The target is the RGS domain of Regulator of G-protein signaling 1 from Xenopus tropicalis. The site of interest is a mostly helical surface with an adjoining loop, and the binder is a 123-residue nanobody.

Target sequence: SLEKLLISEDGQSVFREFLKSEFSEENIEFWLACEDYKATNDSEELRCKANVIYQEFIQPNANKQINIDFSTRNSVTKDLLEPTITTFNDAQKMIFILMERDSYPRFLKSEIFLRLA

Starting nanobody: DVQLVESGGGLVQPGGSLRLSCAASGRTSPDLTMGWFRQAPGKEREFIGAIWVSGGTTYYALSEKGRFTISRDNSKNTLYLQMNSLRPEDTAVYYCAARRNGLLVDPSDARYWGQGTLVTVSS

Predicted complex (target, then binder):
């Protein structure tokens, strides 16, 4: 499953390589950044990471803007004033589902995956 | 399993420029998030900026604007810090740091550290 693939650094790297070939690597990069964000204990560090994630993946002119709906984007934008450990949870869930339904089935049929077998 | 080695430190006059290098070796695949910290005498390590994995853009400490530029040569596994318009308060030991699959914004985020390279800004 995609969940099991993403547990290991090797699985993350191979799946990221596949997503790069489809020009969608921002999805796994965002997902991983959110995992790291949720593991952050310090409130000052959490705020710094929230701003980086927003700038890299969420804001209108982000270099690696993720494809999430308008309401989710607005909710994250409003939460940046006082970000919490849950600020990106809905967006992360949307992106996981996107990868699971779209990219992951193609990955399982890809040359990248088949070379592992 | 990753070794980081900084170079390029030294004595520079105020207003001058200096370019630091950080060579990564060992198990550098999959991609590393790499960045720079500094530690002035009597202070804690301070985040400067980082490059988030291969293909990512650079990001900088909120307090850091305009004088420092981070770049990376993935073919050489080398991170650079270009420092311009240097001031005496930039005097510090500069450290390269790295981690896998996450953001690097605080010293506690780093899995791997270099030995540091001293930059002295003095007339």
């Amino acid at each position: 499953s995609l969940e099991k693939l993403l547990i290991s650094e090797d699985g993350q790297s191979v799946f990221r390589e596949f997503l790069k070939s489809e020009f969608s690597e921002e999805n796994i990069e965002f997902w991983l950044a959110c995992e790291d964000y949720k593991a952050t204990n310090d409130s000052e560090e959490l705020r710094c990471k929230a701003n980086v994630i927003y700038q890299e993946f969420i804001q209108p002119n982000a270099n690696k803007q993720i494809n999430i709906d308008f309401s989710t984007r607005n909710s994250v934008t409003k939460d940046l004033l006082e970000p919490t450990i849950t600020t990106f949870n809905d967006a992360q869930k949307m992106i996981f589902i996107l990868m699971e339904r779209d990219s992951y089935p193609r990955f399982l049929k890809s040359e990248i995956f088949l070379r592992l077998a | 399993d990753v070794q980081l080695v900084e170079s390029g430190g030294g004595l520079v006059q105020p207003g001058g420029s200096l370019r630091l290098s950080c060579a990564a070796s060992g198990r550098t695949s999959p991609d590393l998030t790499m960045g720079w910290f500094r530690q002035a005498p009597g202070k804690e390590r301070e985040f400067i900026g980082a490059i988030w994995v291969s293909g990512g853009t650079t990001y900088y400490a909120l307090s850091e604007k305009g004088r420092f530029t981070i770049s990376r040569d993935n073919s050489k596994n080398t991170l650079y810090l270009q420092m311009n318009s240097l001031r005496p308060e930039d005097t510090a030991v500069y450290y390269c740091a790295a981690r896998r699959n996450g953001l690097l914004v605080d010293p506690s985020d780093a899995r791997y550290w270099g030995q540091g390279t001293l930059v002295t800004v003095s007339s």

All structures and outcomes here are computed predictions, not measurements. Residues are numbered sequentially along each chain, not by an antibody scheme. Each trial edits the incumbent, the best nanobody so far.

## Trial 1: S54D

Is the binder with S54D weaker or stronger? Weaker, by prediction. The edit puts a negative charge in CDR2, but neither version is placed reliably on the target, so contacts cannot explain the loss.

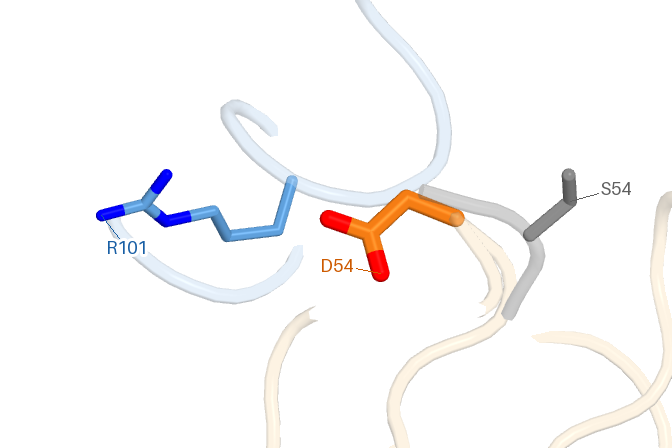
S54D near target R101, with the old binder laid onto the new pose; close-ups show the old side chain in gray, the new in orange and target residues in blue. These views use one predicted model apiece and draw its polar contacts as dashes; the text goes by what most predictions agree on, which may be fewer bonds.

## Trial 2: G102L

Should G102L be considered a gain-of-binding variant? No, predicted binding is about the same. A hydrophobic leucine replaces a flexible glycine in CDR3, and how the nanobody docks remains uncertain.

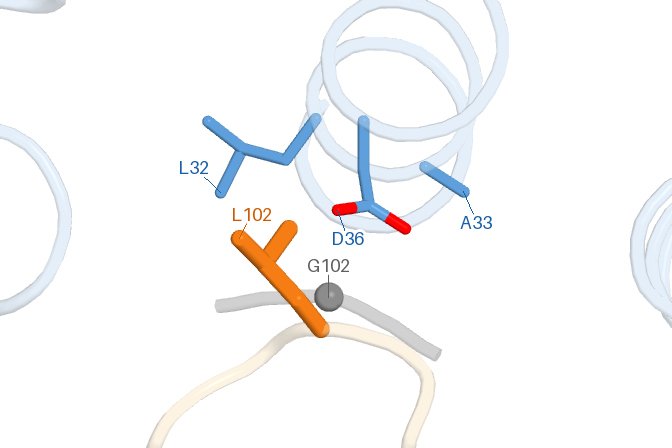
G102L with target L32, A33 and D36.

## Trial 3: R99H

How should R99H rank against the incumbent? Below it in predicted binding. Histidine gives up the reach and most of the charge of this CDR3 arginine, though without a trustworthy pose we cannot point to a lost contact.

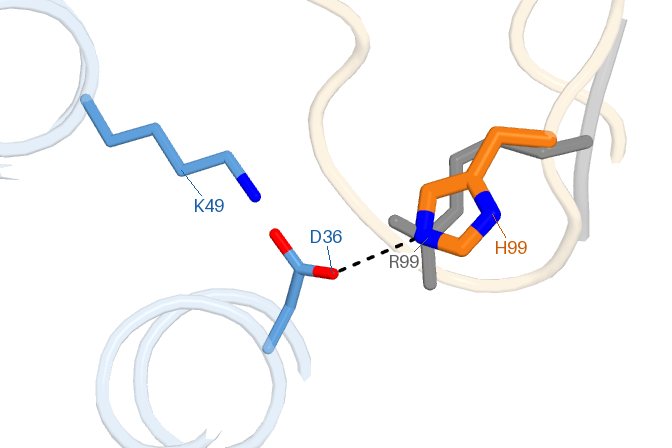
R99H with target D36 and K49.

## Trial 4: R27Y

Does R27Y improve complementarity at the interface? No, modelled binding is essentially unchanged. The starting design offers no dependable contacts for comparison, and although the new CDR1 tyrosine hydrogen-bonds to target S13, that brings no evident advantage.

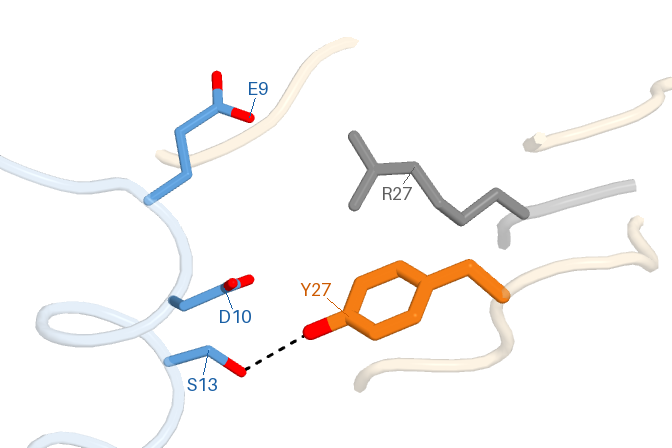
R27Y with target E9, D10 and S13.

## Trial 5: D31N

Would you expect D31N to help the binder engage? No, predicted engagement seems unaffected. Asparagine removes a CDR1 charge while keeping a similar shape, and the docking stays unresolved. The starting design is still the incumbent.

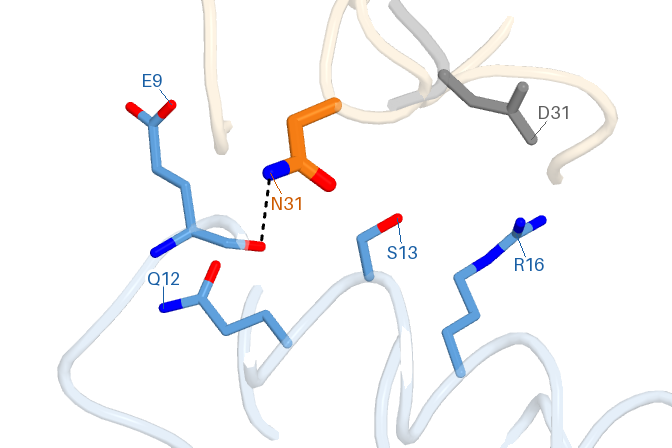
D31N with target E9, Q12, S13 and R16.

## Trial 6: D106S

What does D106S do to complex formation? It is predicted to favor it strongly. The nanobody now takes a defined position, with the CDR3 serine lying against target E45 and hydrogen-bonding to it. Aspartate would probably repel that glutamate, whereas a small hydroxyl can partner it. D106S is carried forward.

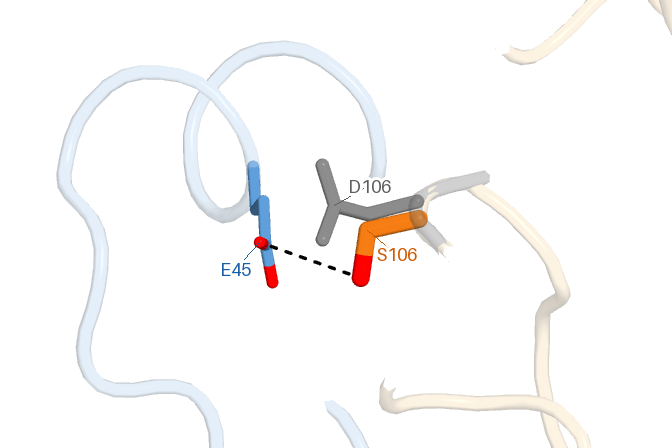
D106S with target E45.

## Trial 7: R100H+S106T

Is the binder weaker or stronger with R100H+S106T? Much weaker, the prediction says. In CDR3, position 100 only grazes target E9 before and after, and threonine keeps serine's contacts with target E45.

Elsewhere, binder T57 loses its backbone hydrogen bond to target E56, and binder V105 comes away from target C48. Those losses may account for the drop, but we cannot assign it to either edit.

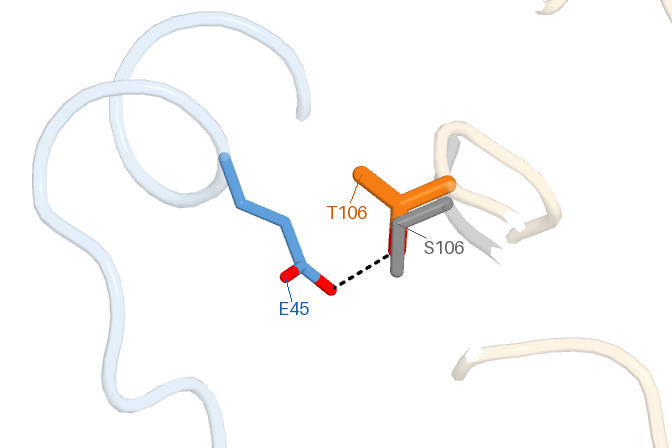
S106T with target E45.

## Trial 8: P30S+N101L

Does P30S+N101L count as a gain of binding? No, the pair is predicted to be neutral. In CDR1, a proline that just brushes target R16 becomes a serine hydrogen-bonded to target R16 and K20. In CDR3, leucine gives up asparagine's hydrogen bond to target Q12, but extends the packing from target L32 to Q12 and R16.

Binder W52 gains a hydrogen bond to target E29 and leaves target A33, while binder L103 loses its backbone bond to target D36. The gains and losses may cancel, and neither edit is kept.

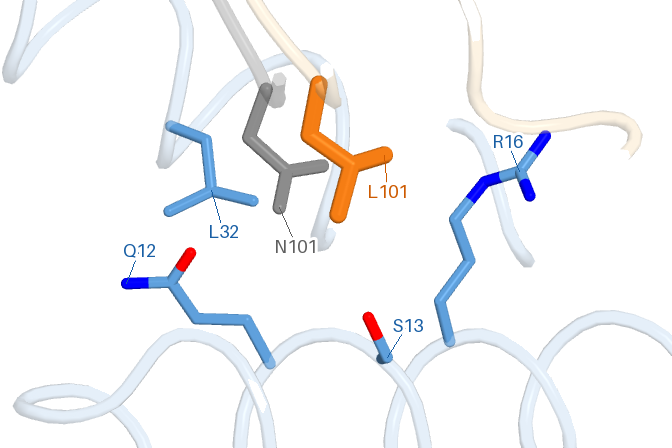
N101L with target Q12, S13, R16 and L32.

## Trial 9: P30G

Where does P30G rank against the incumbent? Above it in computed binding. Glycine, like proline, hardly meets target R16, so the local contact explains little.

Farther off, the backbone of binder G55 gains hydrogen bonds to target E56 and N63, while that of binder T57 loses its bond to E56. Binder W52 and L103 stop resting on target E29 and I53, respectively. Perhaps a more flexible CDR1 lets CDR2 settle differently. P30G is carried forward.

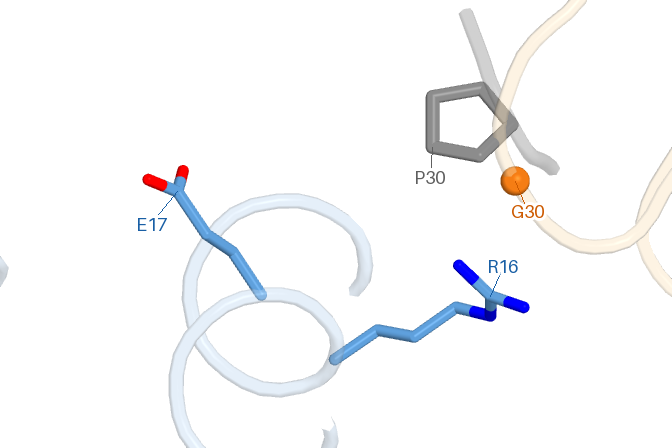
P30G with target R16 and E17.

## Trial 10: W52R+R111S

Does W52R+R111S make the interface more complementary? Yes, predicted binding improves. In CDR2, tryptophan lies against target A33, E56 and F57. Arginine keeps the latter two contacts and adds salt bridges to target E29 and E56, a natural match for this acidic patch.

CDR3 position 111 makes no lasting contact in either form. Arginine is thus the likelier cause, though this trial alone cannot separate the edits. Both are kept.

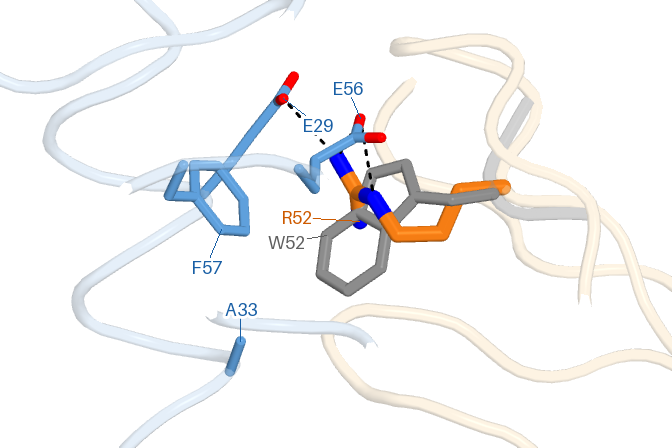
W52R with target E29, A33, E56 and F57.

## Trial 11: R52W

Would you expect R52W to help engagement? No, it is expected to hinder it badly. Tryptophan again covers target A33, E56 and F57, but both of arginine's salt bridges vanish, and new ones from binder D31 to target R16 and K20 do not compensate. Because binder S111 stays in place, this reversal isolates the value of arginine at position 52.

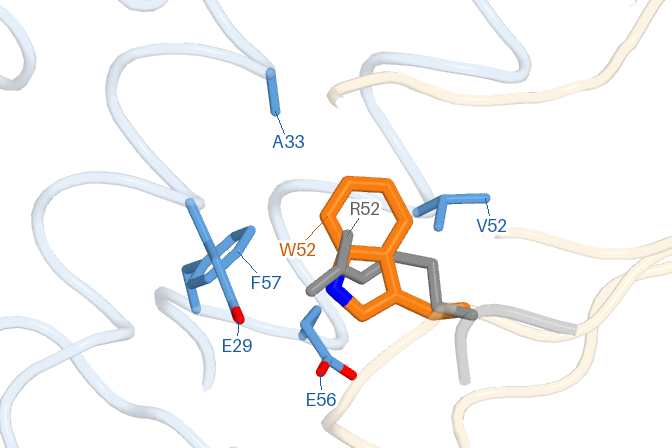
R52W with target E29, A33, V52, E56 and F57.

## Trial 12: D31L

How does D31L affect complex formation? It is predicted to make little difference. The CDR1 aspartate sits against target R16 and E29, close to the latter's negative charge, while leucine holds no steady contact.

Target R16 picks up a backbone hydrogen bond from binder S29 and packing from binder L32. Binder R52 gains contact with target V52 but loses its bridge to target E29. Relief of repulsion may be offset by these losses, and the incumbent stays.

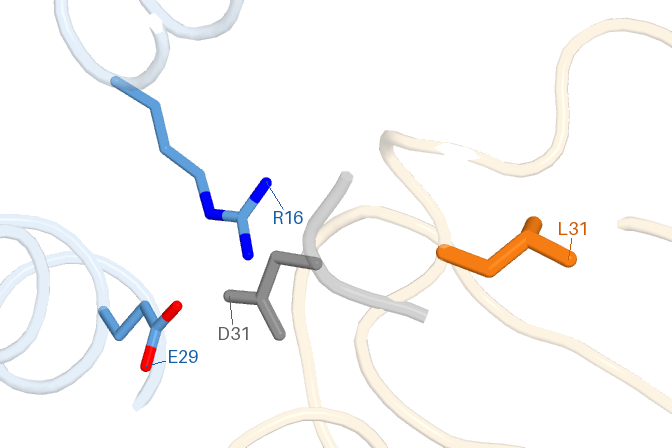
D31L with target R16 and E29.

## Trial 13: Y59I

Does Y59I make a weaker or a stronger binder? A weaker one, as modelled. Both side chains at this CDR2 position rest on target V52, and binder L103 even gains contact with target A33. The broad aromatic ring may fit better than a branched chain, but the contacts do not explain the result.

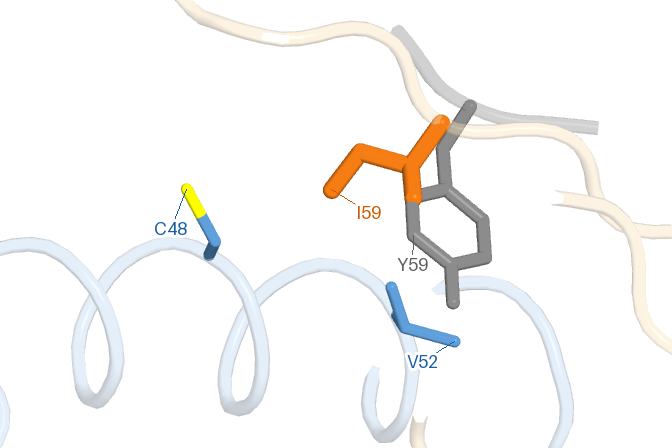
Y59I with target C48 and V52.

## Trial 14: R99Y

Is R99Y a gain-of-binding variant? No, it suffers a large predicted loss. The CDR3 arginine forms a salt bridge with target D36, despite lying near the positive target K49. Tyrosine touches and hydrogen-bonds to the same aspartate, and binder T57 gains packing on target E56. Since histidine also fares worse here, a long, positively charged side chain seems to be what matters.

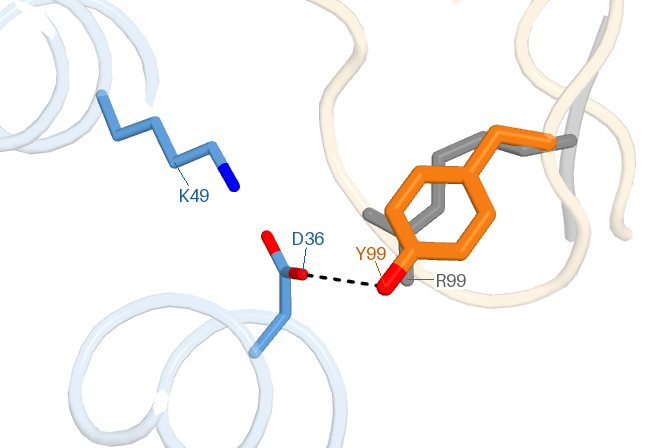
R99Y with target D36 and K49.

## Trial 15: G55D

How should G55D be ranked against the incumbent? Far below it in predicted binding. This CDR2 glycine hydrogen-bonds through its backbone to target E56 and N63. Aspartate instead meets target K64 in a salt bridge, but brings negative charge near target E29 and E56.

The pose shifts: binder S54 loses its bonds to target E29 and K64, and binder R52 stops packing against target E56 and nears the positive K64. New contacts from binder D31 to target R16 and binder L62 to target N51 apparently cannot offset the disruption.

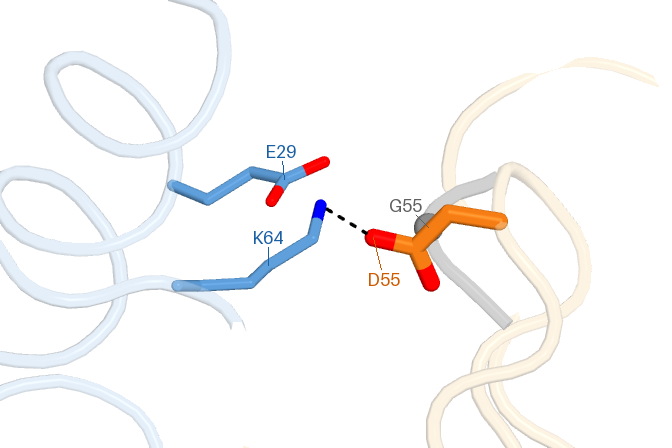
G55D with target E29 and K64, the old binder laid onto the new pose.

## Trial 16: S54Y

Does S54Y improve the fit to the target? No, computed binding worsens sharply. The CDR2 serine hydrogen-bonds to target R16, E29 and K64, whereas tyrosine merely skims K64. Binder G55 also loses its backbone bond to target N63, although binder R52 gains packing on target E29. With aspartate also unfavorable earlier, the position appears to suit a small, neutral hydroxyl.

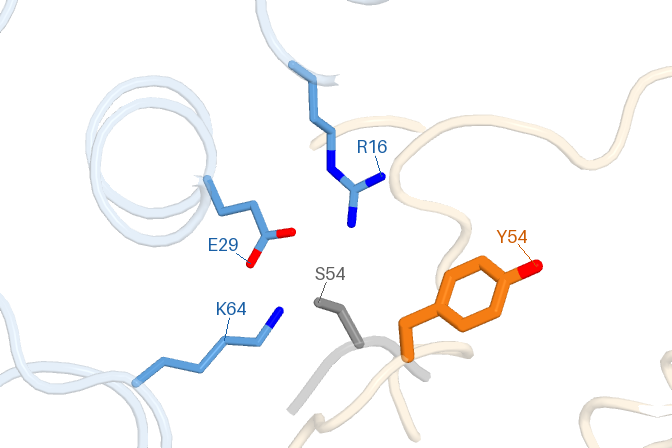
S54Y with target R16, E29 and K64.

## Trial 17: G55N

Should we expect G55N to help the binder engage? No, it is predicted to hinder engagement. Asparagine hydrogen-bonds to target E56 and leans on target K64, but glycine's bond to target N63 is gone, as is the bridge from binder R52 to target E29. Even a neutral replacement does harm, suggesting that glycine's size or backbone freedom matters.

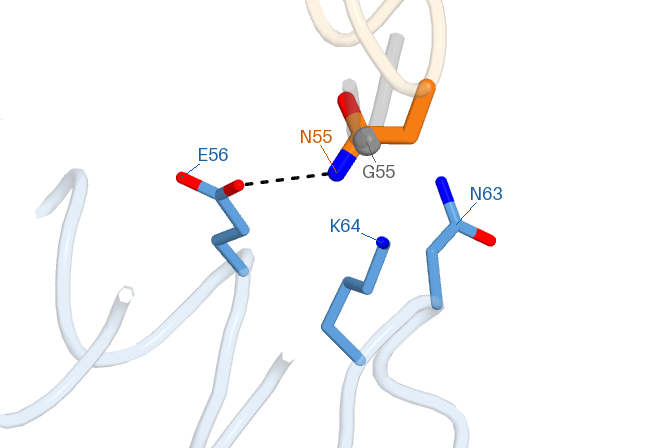
G55N with target E56, N63 and K64.

## What the target wants

The best design carries P30G+W52R+D106S+R111S. It ranks far above the start in predicted binding, and its interface is modelled with confidence.

Final nanobody: DVQLVESGGGLVQPGGSLRLSCAASGRTSGDLTMGWFRQAPGKEREFIGAIRVSGGTTYYALSEKGRFTISRDNSKNTLYLQMNSLRPEDTAVYYCAARRNGLLVSPSDASYWGQGTLVTVSS

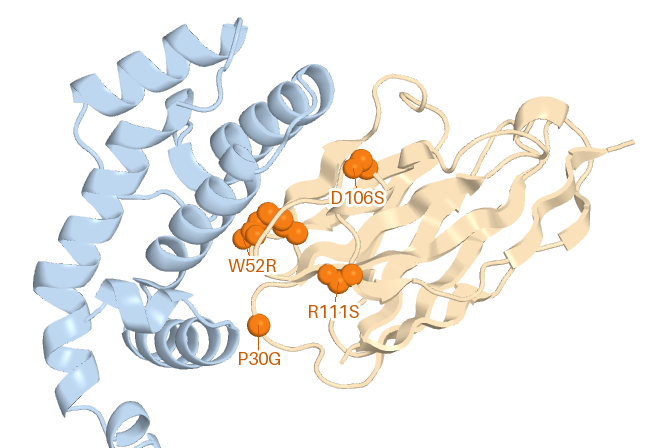
The final complex, with the target in pale blue, the binder in pale orange and side chains that differ from the start as orange spheres.

The predictions favor an interface carried by CDR2 and CDR3, with arginines facing the target's acids: binder R52 at target E29 and E56, and binder R99 at target D36. They also favor small residues: serine at binder position 54 for target R16, E29 and K64, glycine at 55 for backbone bonds to target E56 and N63, and serine at 106 beside target E45. Glycine at binder position 30 seems to help indirectly.

For packing, tyrosine is preferred to isoleucine at binder position 59, against target V52. Binder L103 and V105 rest on the same stretch of helix, though no trial varies them.

The predictions argue against aspartate at binder positions 54, 55 and 106, against added bulk at 54 or 55, and against trading R52 or R99 for an aromatic ring, even one that brings new contacts.